An isoleucine on one of the target's helices sits in the middle of this site, with a leucine one turn away and a strand edge off to the side. The target is a type II toxin-antitoxin system PemK/MazF family toxin from Bacillales, and the binder was a 71-residue minibinder with an N-terminal loop and two helices.

Target sequence: MSKYSIGEIYDVEVEFDERDGRAKTRPVVIIDVKNGDPIVVLVAALTGQGPKNPPTFFDQYKVALKDWKQAGLKKESFVKSSKTYTFDASSLRTYRGTLSEEDLLMVISNVSNNAESFKLSN

Starting binder: MAEEHSFRSAEEDIEWLERTKEVMVESRRRRIIREFAGSGSGEAARREFRRAKRRIERRFEAMIRKVRAFQ

The two are predicted to dock like this:
């Protein structure tokens, strides 16, 4: 049985442009596990942005997390659903928490719509 | 190092959605057991789980229909 479960949030360390040489810690959500390797989507904080009405074009690829605090995130956050990434099992760092059921459903639905559409029809 | 996930077929996506459904149903079952632990009513817990499971299943059925429609 894998030690990772769908819906869990972990930190990963991602290297920046070599010019500055700094790794950045970013939260990711596990959406699948294959052969022990987690497949994830990136989480980003909502920063410097006032509310929009109506929602912008980028909202179709961004899933705002309703229960971000309960999930262990420090700020209002969204998931970037346009790409998924496979990490080696040893690359995940600190467990932060787990998405609420409603937030996970929104993430899975968005990933299914966007990734499937682009991979199959485009 | 992170690698972009490889392309998947519709069949692989459906299998992923089925696995995810199973995870979510089991997670809800455990939550309901915890929430009803002090109630003394196993029937209330079972009824609530049946309702929640049906809702989860309908959500995944809709997603799977969309995947199949794009084949």
């Amino acid at each position: 049985m894998s030690k990772y479960s769908i819906g869990e949030i972990y930190d990963v360390e991602v290297e920046f442009d070599e010019r500055d040489g700094r790794a950045k810690t970013r939260p990711v959500v596990i959406i699948d596990v294959k052969n022990g390797d987690p497949i994830v989507v990136l989480v980003a904080a909502l920063t410097g942005q006032g509310p929009k009405n109506p929602p912008t074009f980028f909202d179709q690829y961004k899933v705002a997390l309703k229960d971000w605090k309960q999930a262990g995130l420090k700020k209002e956050s969204f998931v970037k659903s346009s790409k998924t990434y496979t990490f080696d099992a040893s690359s995940l760092r600190t467990y932060r928490g787990t998405l609420s059921e409603e937030d996970l459903l929104m993430v899975i639905s968005n990933v299914s719509n966007n990734a499937e559409s682009f991979k199959l029809s485009n | 190092m992170a690698e972009e996930h490889s392309f998947r077929s519709a069949e692989e996506d459906i299998e992923w959605l089925e696995r995810t459904k199973e995870v979510m149903v089991e997670s809800r079952r455990r939550r309901i057991i915890r929430e009803f632990a002090g109630s003394g009513s196993g029937e209330a817990a079972r009824r609530e789980f049946r309702r929640a499971k049906r809702r989860i299943e309908r959500r995944f059925e809709a997603m799977i229909r969309k995947v199949r429609a794009f084949q």

All structures were computer models, and every binding effect was predicted from them rather than measured.

At the start, the binder's loop paired with the backbone of target T84 and T86. Binder W16 and T20 in helix 1, and F60 and M63 in helix 2, surrounded that isoleucine, target I108.

The first trial was A10->V/T20->N, and predicted binding deteriorated sharply relative to the starting design. In helix 1, position 10 traded a glancing contact with target E116 for one with K119. N20 kept threonine's contacts with target I6 and I108 and added a hydrogen bond to the I31 backbone. An amide may be costly among these isoleucines, but the mutations were not separated.

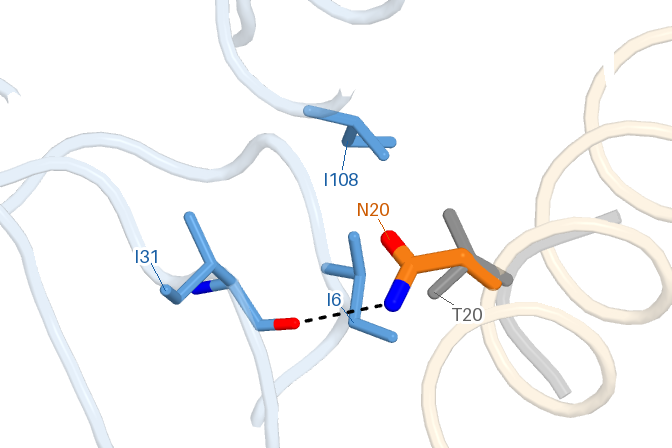
T20->N beside target I6, I31 and I108, with the old side chain gray, the new one orange and target residues blue. Only one of the repeated predictions is pictured each time, with dashes for its possible hydrogen bonds; some don't hold up in repeat predictions, and the text doesn't count them.

With E4->L/R59->E, modelled binding held steady. In the loop, L4 still lay against target K83 and also reached Y85. In helix 2, E59 touched target L105 as arginine had, so that contact apparently tolerated either charge.

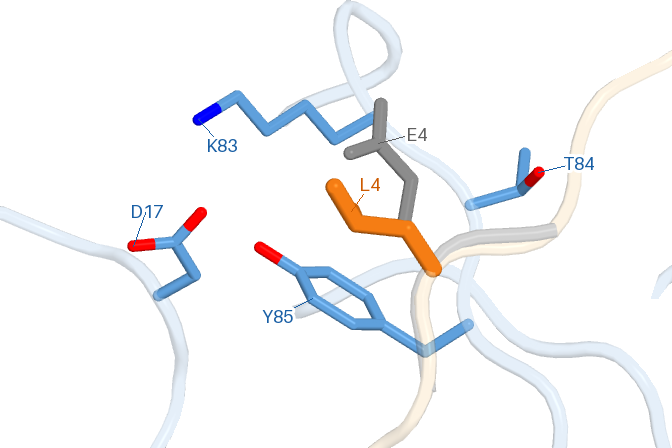
E4->L near target K83, T84 and Y85.

The E3->L/I56->N variant was predicted to be a weaker binder than the starting design. L3 retained the backbone hydrogen bond to target T86, while N56 in helix 2 lost isoleucine's contact with target E101. That loss was the likelier cause.

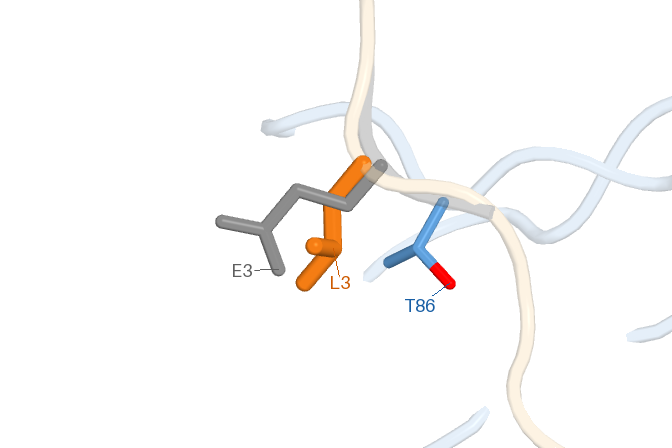
E3->L beside target T86.

For predicted binding, K66->R/F70->W was inconsequential. Both original helix 2 residues had only grazed the target. R66 hydrogen-bonded to target S112 and N113, and W70 spread over E116, K119 and L120, yet these additions at the rim brought no gain.

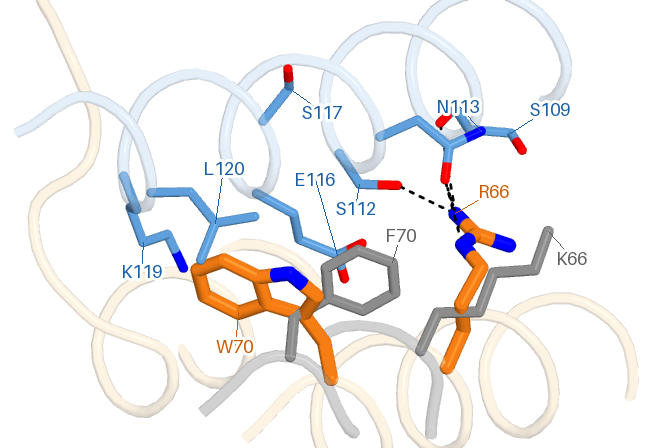
K66->R/F70->W near target S112, N113, E116, K119 and L120.

Next, R8->K/R19->Y kept computed binding steady. K8 gave up faint loop contacts, and Y19 in helix 1 exchanged a salt bridge with target D32 for contact with I6. The bridge seemed replaceable.

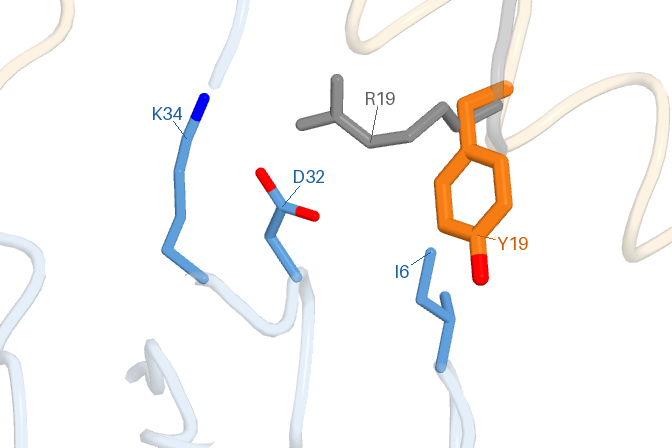
R19->Y near target I6, D32 and K34.

With F7->L/W16->Y, predicted binding deteriorated. L7 lost phenylalanine's contact with target K119. Y16 preserved the hydrogen bond to the target's I31 backbone and still touched I31 and D32, but no longer reached I108, V111 or S112. The smaller ring probably left a hydrophobic space unfilled, though the loop mutation may have contributed.

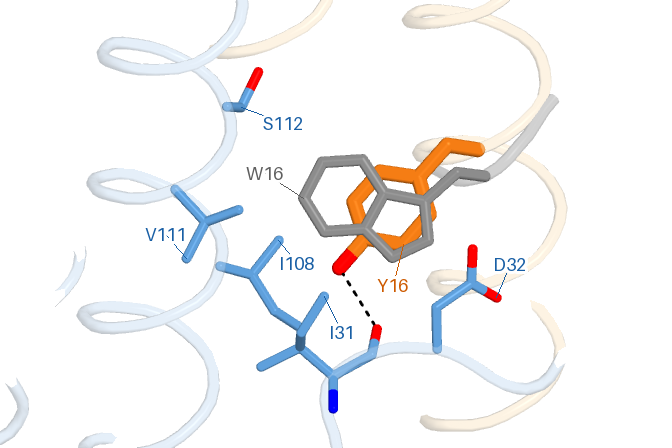
W16->Y among target I31, D32, I108, V111 and S112.

After M1->Q/R19->H, modelled binding improved over the starting design. Q1 lost methionine's light contacts with target T86 and S91, and H19 dropped the D32 salt bridge and only brushed target I6. The contacts did not explain the gain. Both mutations were carried forward in the best design so far.

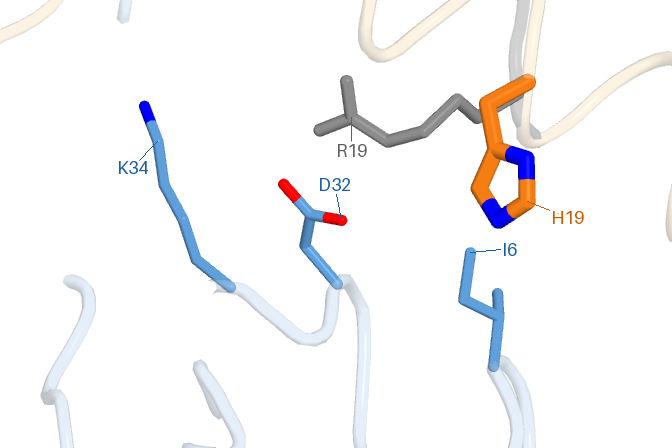
R19->H near target I6, D32 and K34.

The H19->R/M24->L variant was a weaker predicted binder than the best design so far. R19 restored the bridge to target D32, and L24 in helix 1 touched target E101, L104 and L105 as methionine had. Binder S27 and R28 gained contacts with target E101, but binder I56 lost its own, and binder F60 and M63 left target I108. Branched leucine may have shifted how the helices sat, although the reversion could also have been responsible.

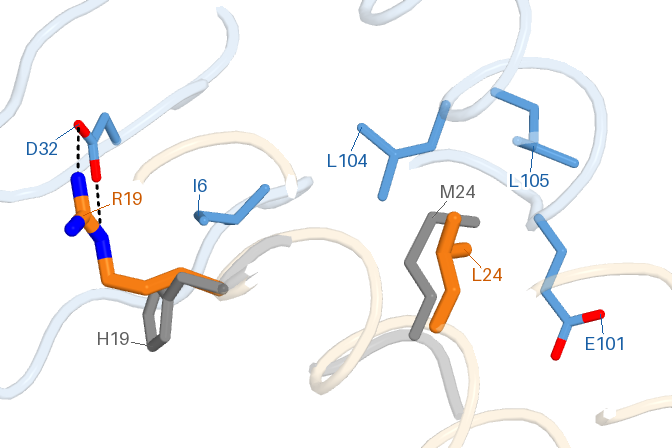
H19->R/M24->L near target I6, D32, E101, L104 and L105.

For predicted binding, D13->L/T20->S was beneficial. In helix 1, D13 had merely skimmed target A115, whereas L13 settled against F118, which binder F7 stopped touching. The smaller S20 only grazed target I6 and I108, along with I31. Offering an aromatic ring a hydrophobic partner in place of a charge plausibly helped, but neither mutation was tested alone. Both joined the best design so far.

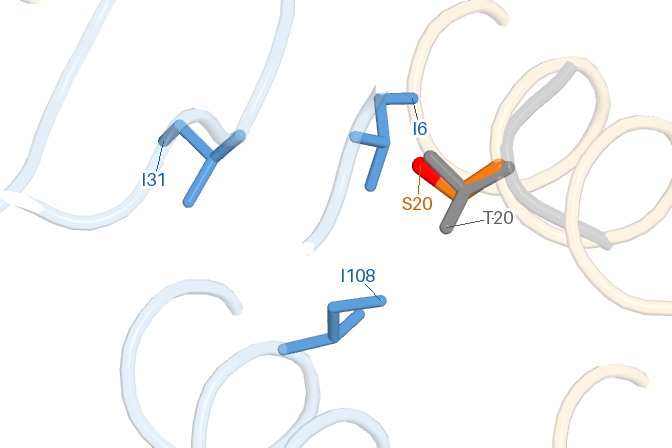
T20->S beside target I6, I31 and I108.

Then E4->W/V67->Y lowered computed binding. W4 stayed against target K83 but lost the salt bridge that glutamate had by then formed. In helix 2, V67 had touched target F118, while Y67 moved to S112 and E116, hydrogen-bonding to the serine. Those polar contacts may have been poor compensation for the hydrophobic one.

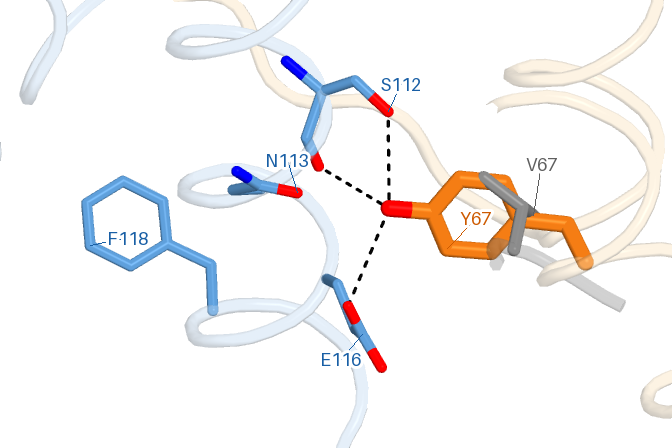
V67->Y near target S112, N113, E116 and F118.

With H19->F/R31->Y, predicted binding persisted unchanged. F19 brushed target I6 and D32 just as histidine had, and Y31 in helix 1 lost a marginal contact with target E101. Both positions looked peripheral.

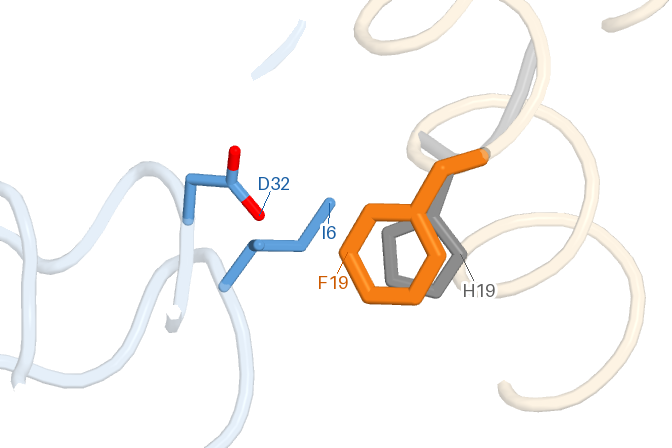
H19->F near target I6 and D32.

Modelled binding also held steady with E4->T/F70->Y. T4 gave up the bridge to target K83 and only skimmed T84 and Y85, while position 70 moved from target F118 to E116. Neither original contact appeared essential.

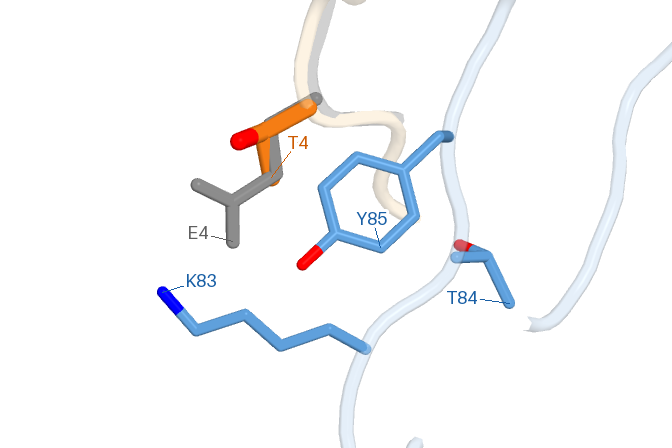
E4->T near target K83, T84 and Y85.

The Q1->E/L13->P variant was predicted to bind more weakly than the best design so far. Position 1 shifted its faint contacts from the target's T86 to S91 stretch over to E15, a like charge. P13 still touched target F118, so the contacts gave no clear explanation, but proline lacks a backbone NH and may have strained helix 1.

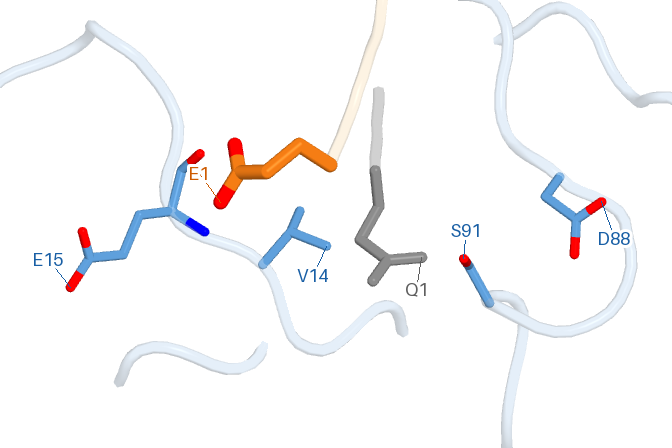
Q1->E near target V14, E15, D88 and S91.

H5->Y/V23->Y was inconsequential for predicted binding. Y5 kept the backbone pairing with target T84 and contacts with I39 and Y85, while its side-chain hydrogen bond went to K34 instead of T84. In helix 1, Y23 added target S5 to valine's I6 contact. Both sites seemed to have room for a larger ring.

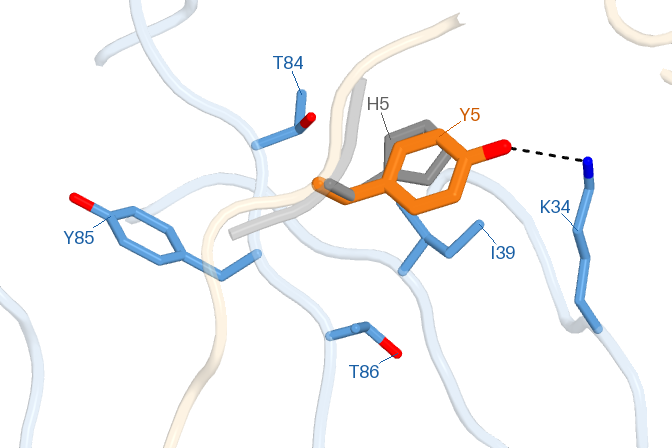
H5->Y among target K34, I39, T84, Y85 and T86.

In the next trial, H5->E/M24->L lowered modelled binding. E5 retained the backbone pairing and hydrogen-bonded to target T86, but lost the ring's packing against I39, T84 and Y85. L24 kept target L104 and L105, while both it and binder I56 lost target E101. Leucine at 24 had again accompanied a decline, though again with another mutation present.

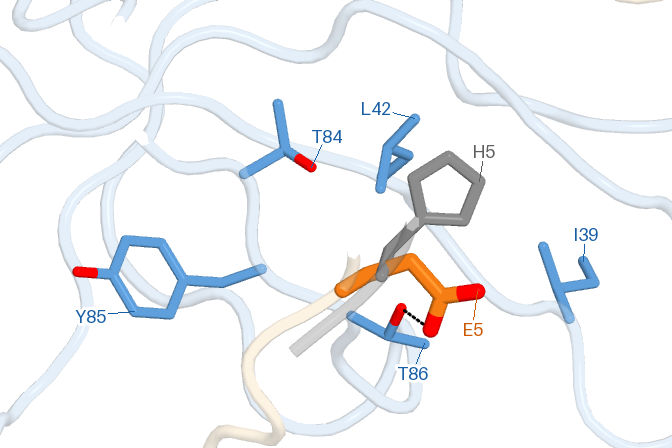
H5->E near target I39, T84, Y85 and T86.

With R28->K/F70->Y, predicted binding was unchanged. K28 in helix 1 preserved the salt bridge to target E101, suggesting that either positive side chain would serve. Y70 again exchanged target F118 for E116.

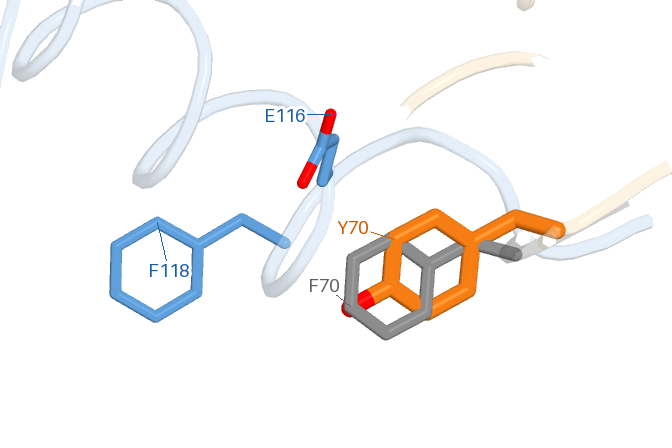
F70->Y near target E116 and F118.

With L17->K/F60->S, computed binding deteriorated sharply. L17 in helix 1 had lightly touched target I108 and S112, and F60 had covered L105 and I108. The variant could not be placed reliably on the target, so its contacts were unknown. Making both residues polar probably disrupted the hydrophobic center of the interface, the binder's own core, or both.

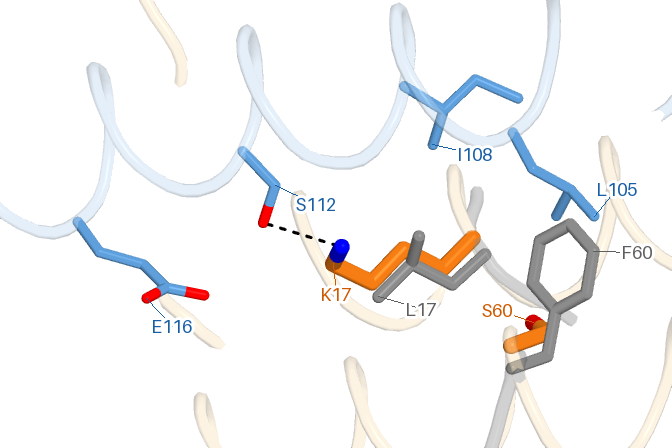
L17->K/F60->S with target L105, I108, S112 and E116.

The E3->D/R31->H variant was predicted to be equivalent to the best design so far. D3 kept the bond to target T86, as expected for a backbone interaction, and H31 lost only a slight touch on target E101.

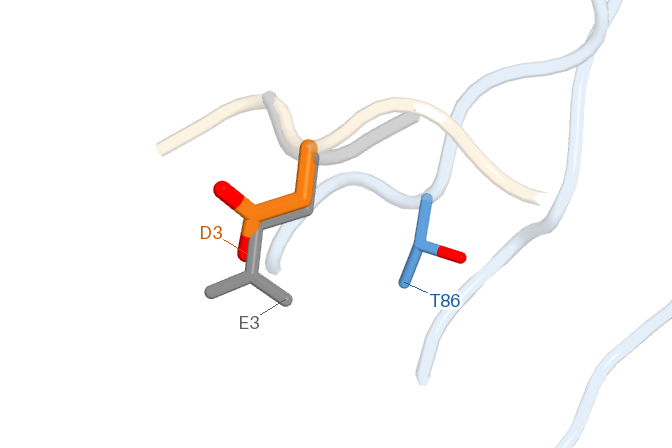
E3->D beside target T86.

For predicted binding, A2->V/L13->M was inconsequential. In the loop, V2 added target Y85 to alanine's F87 contact. M13 kept target F118 and extended to S112, N114 and A115, but the wider reach gave no advantage.

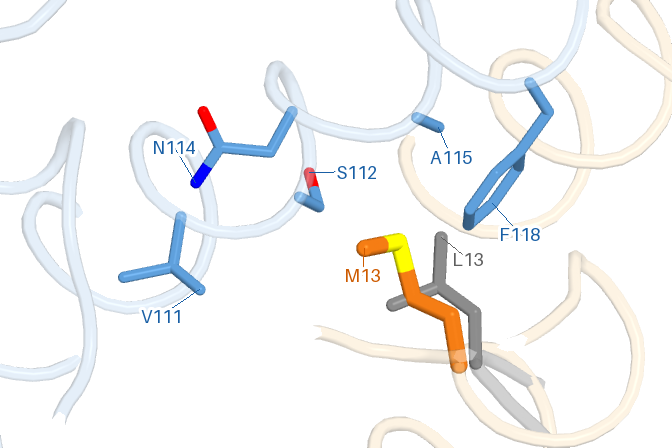
L13->M near target S112, N114, A115 and F118.

The best design overall carried M1->Q/D13->L/R19->H/T20->S. It was predicted to bind better than the start, with a confidently modelled interface.

Final binder: QAEEHSFRSAEELIEWLEHSKEVMVESRRRRIIREFAGSGSGEAARREFRRAKRRIERRFEAMIRKVRAFQ

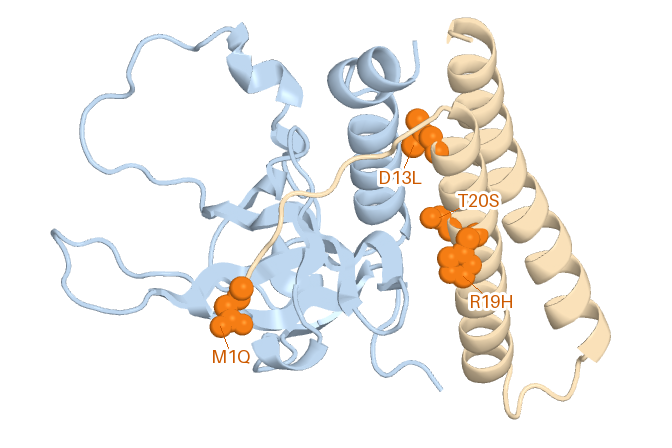
The final complex, with the target pale blue, the binder pale orange and side chains that differ from the start as orange spheres.

Bearing in mind that every mutation came paired with another, the predictions favor hydrophobic coverage of target L104, L105, I108 and V111. Binder W16, M24, F60 and M63 supplied it, with the tryptophan also hydrogen-bonding to the target's I31 backbone. Around that center, they favor leucine or methionine at binder 13 and a compact valine at 67 facing target F118, a small serine at 20, and isoleucine at 56 against target E101, which also paired with arginine or lysine at binder 28. The binder's loop should keep its backbone pairing with target T84 and T86, with a ring at position 5 against target I39.

The predictions argue against polar replacements at binder 17, 56 and 60, asparagine at 20, proline at 13, glutamate at 5, leucine at 24 and tyrosine at 16 or 67. Salt bridges to target D32 and K83 looked dispensable, and extra contacts at the rim did not by themselves improve predicted binding.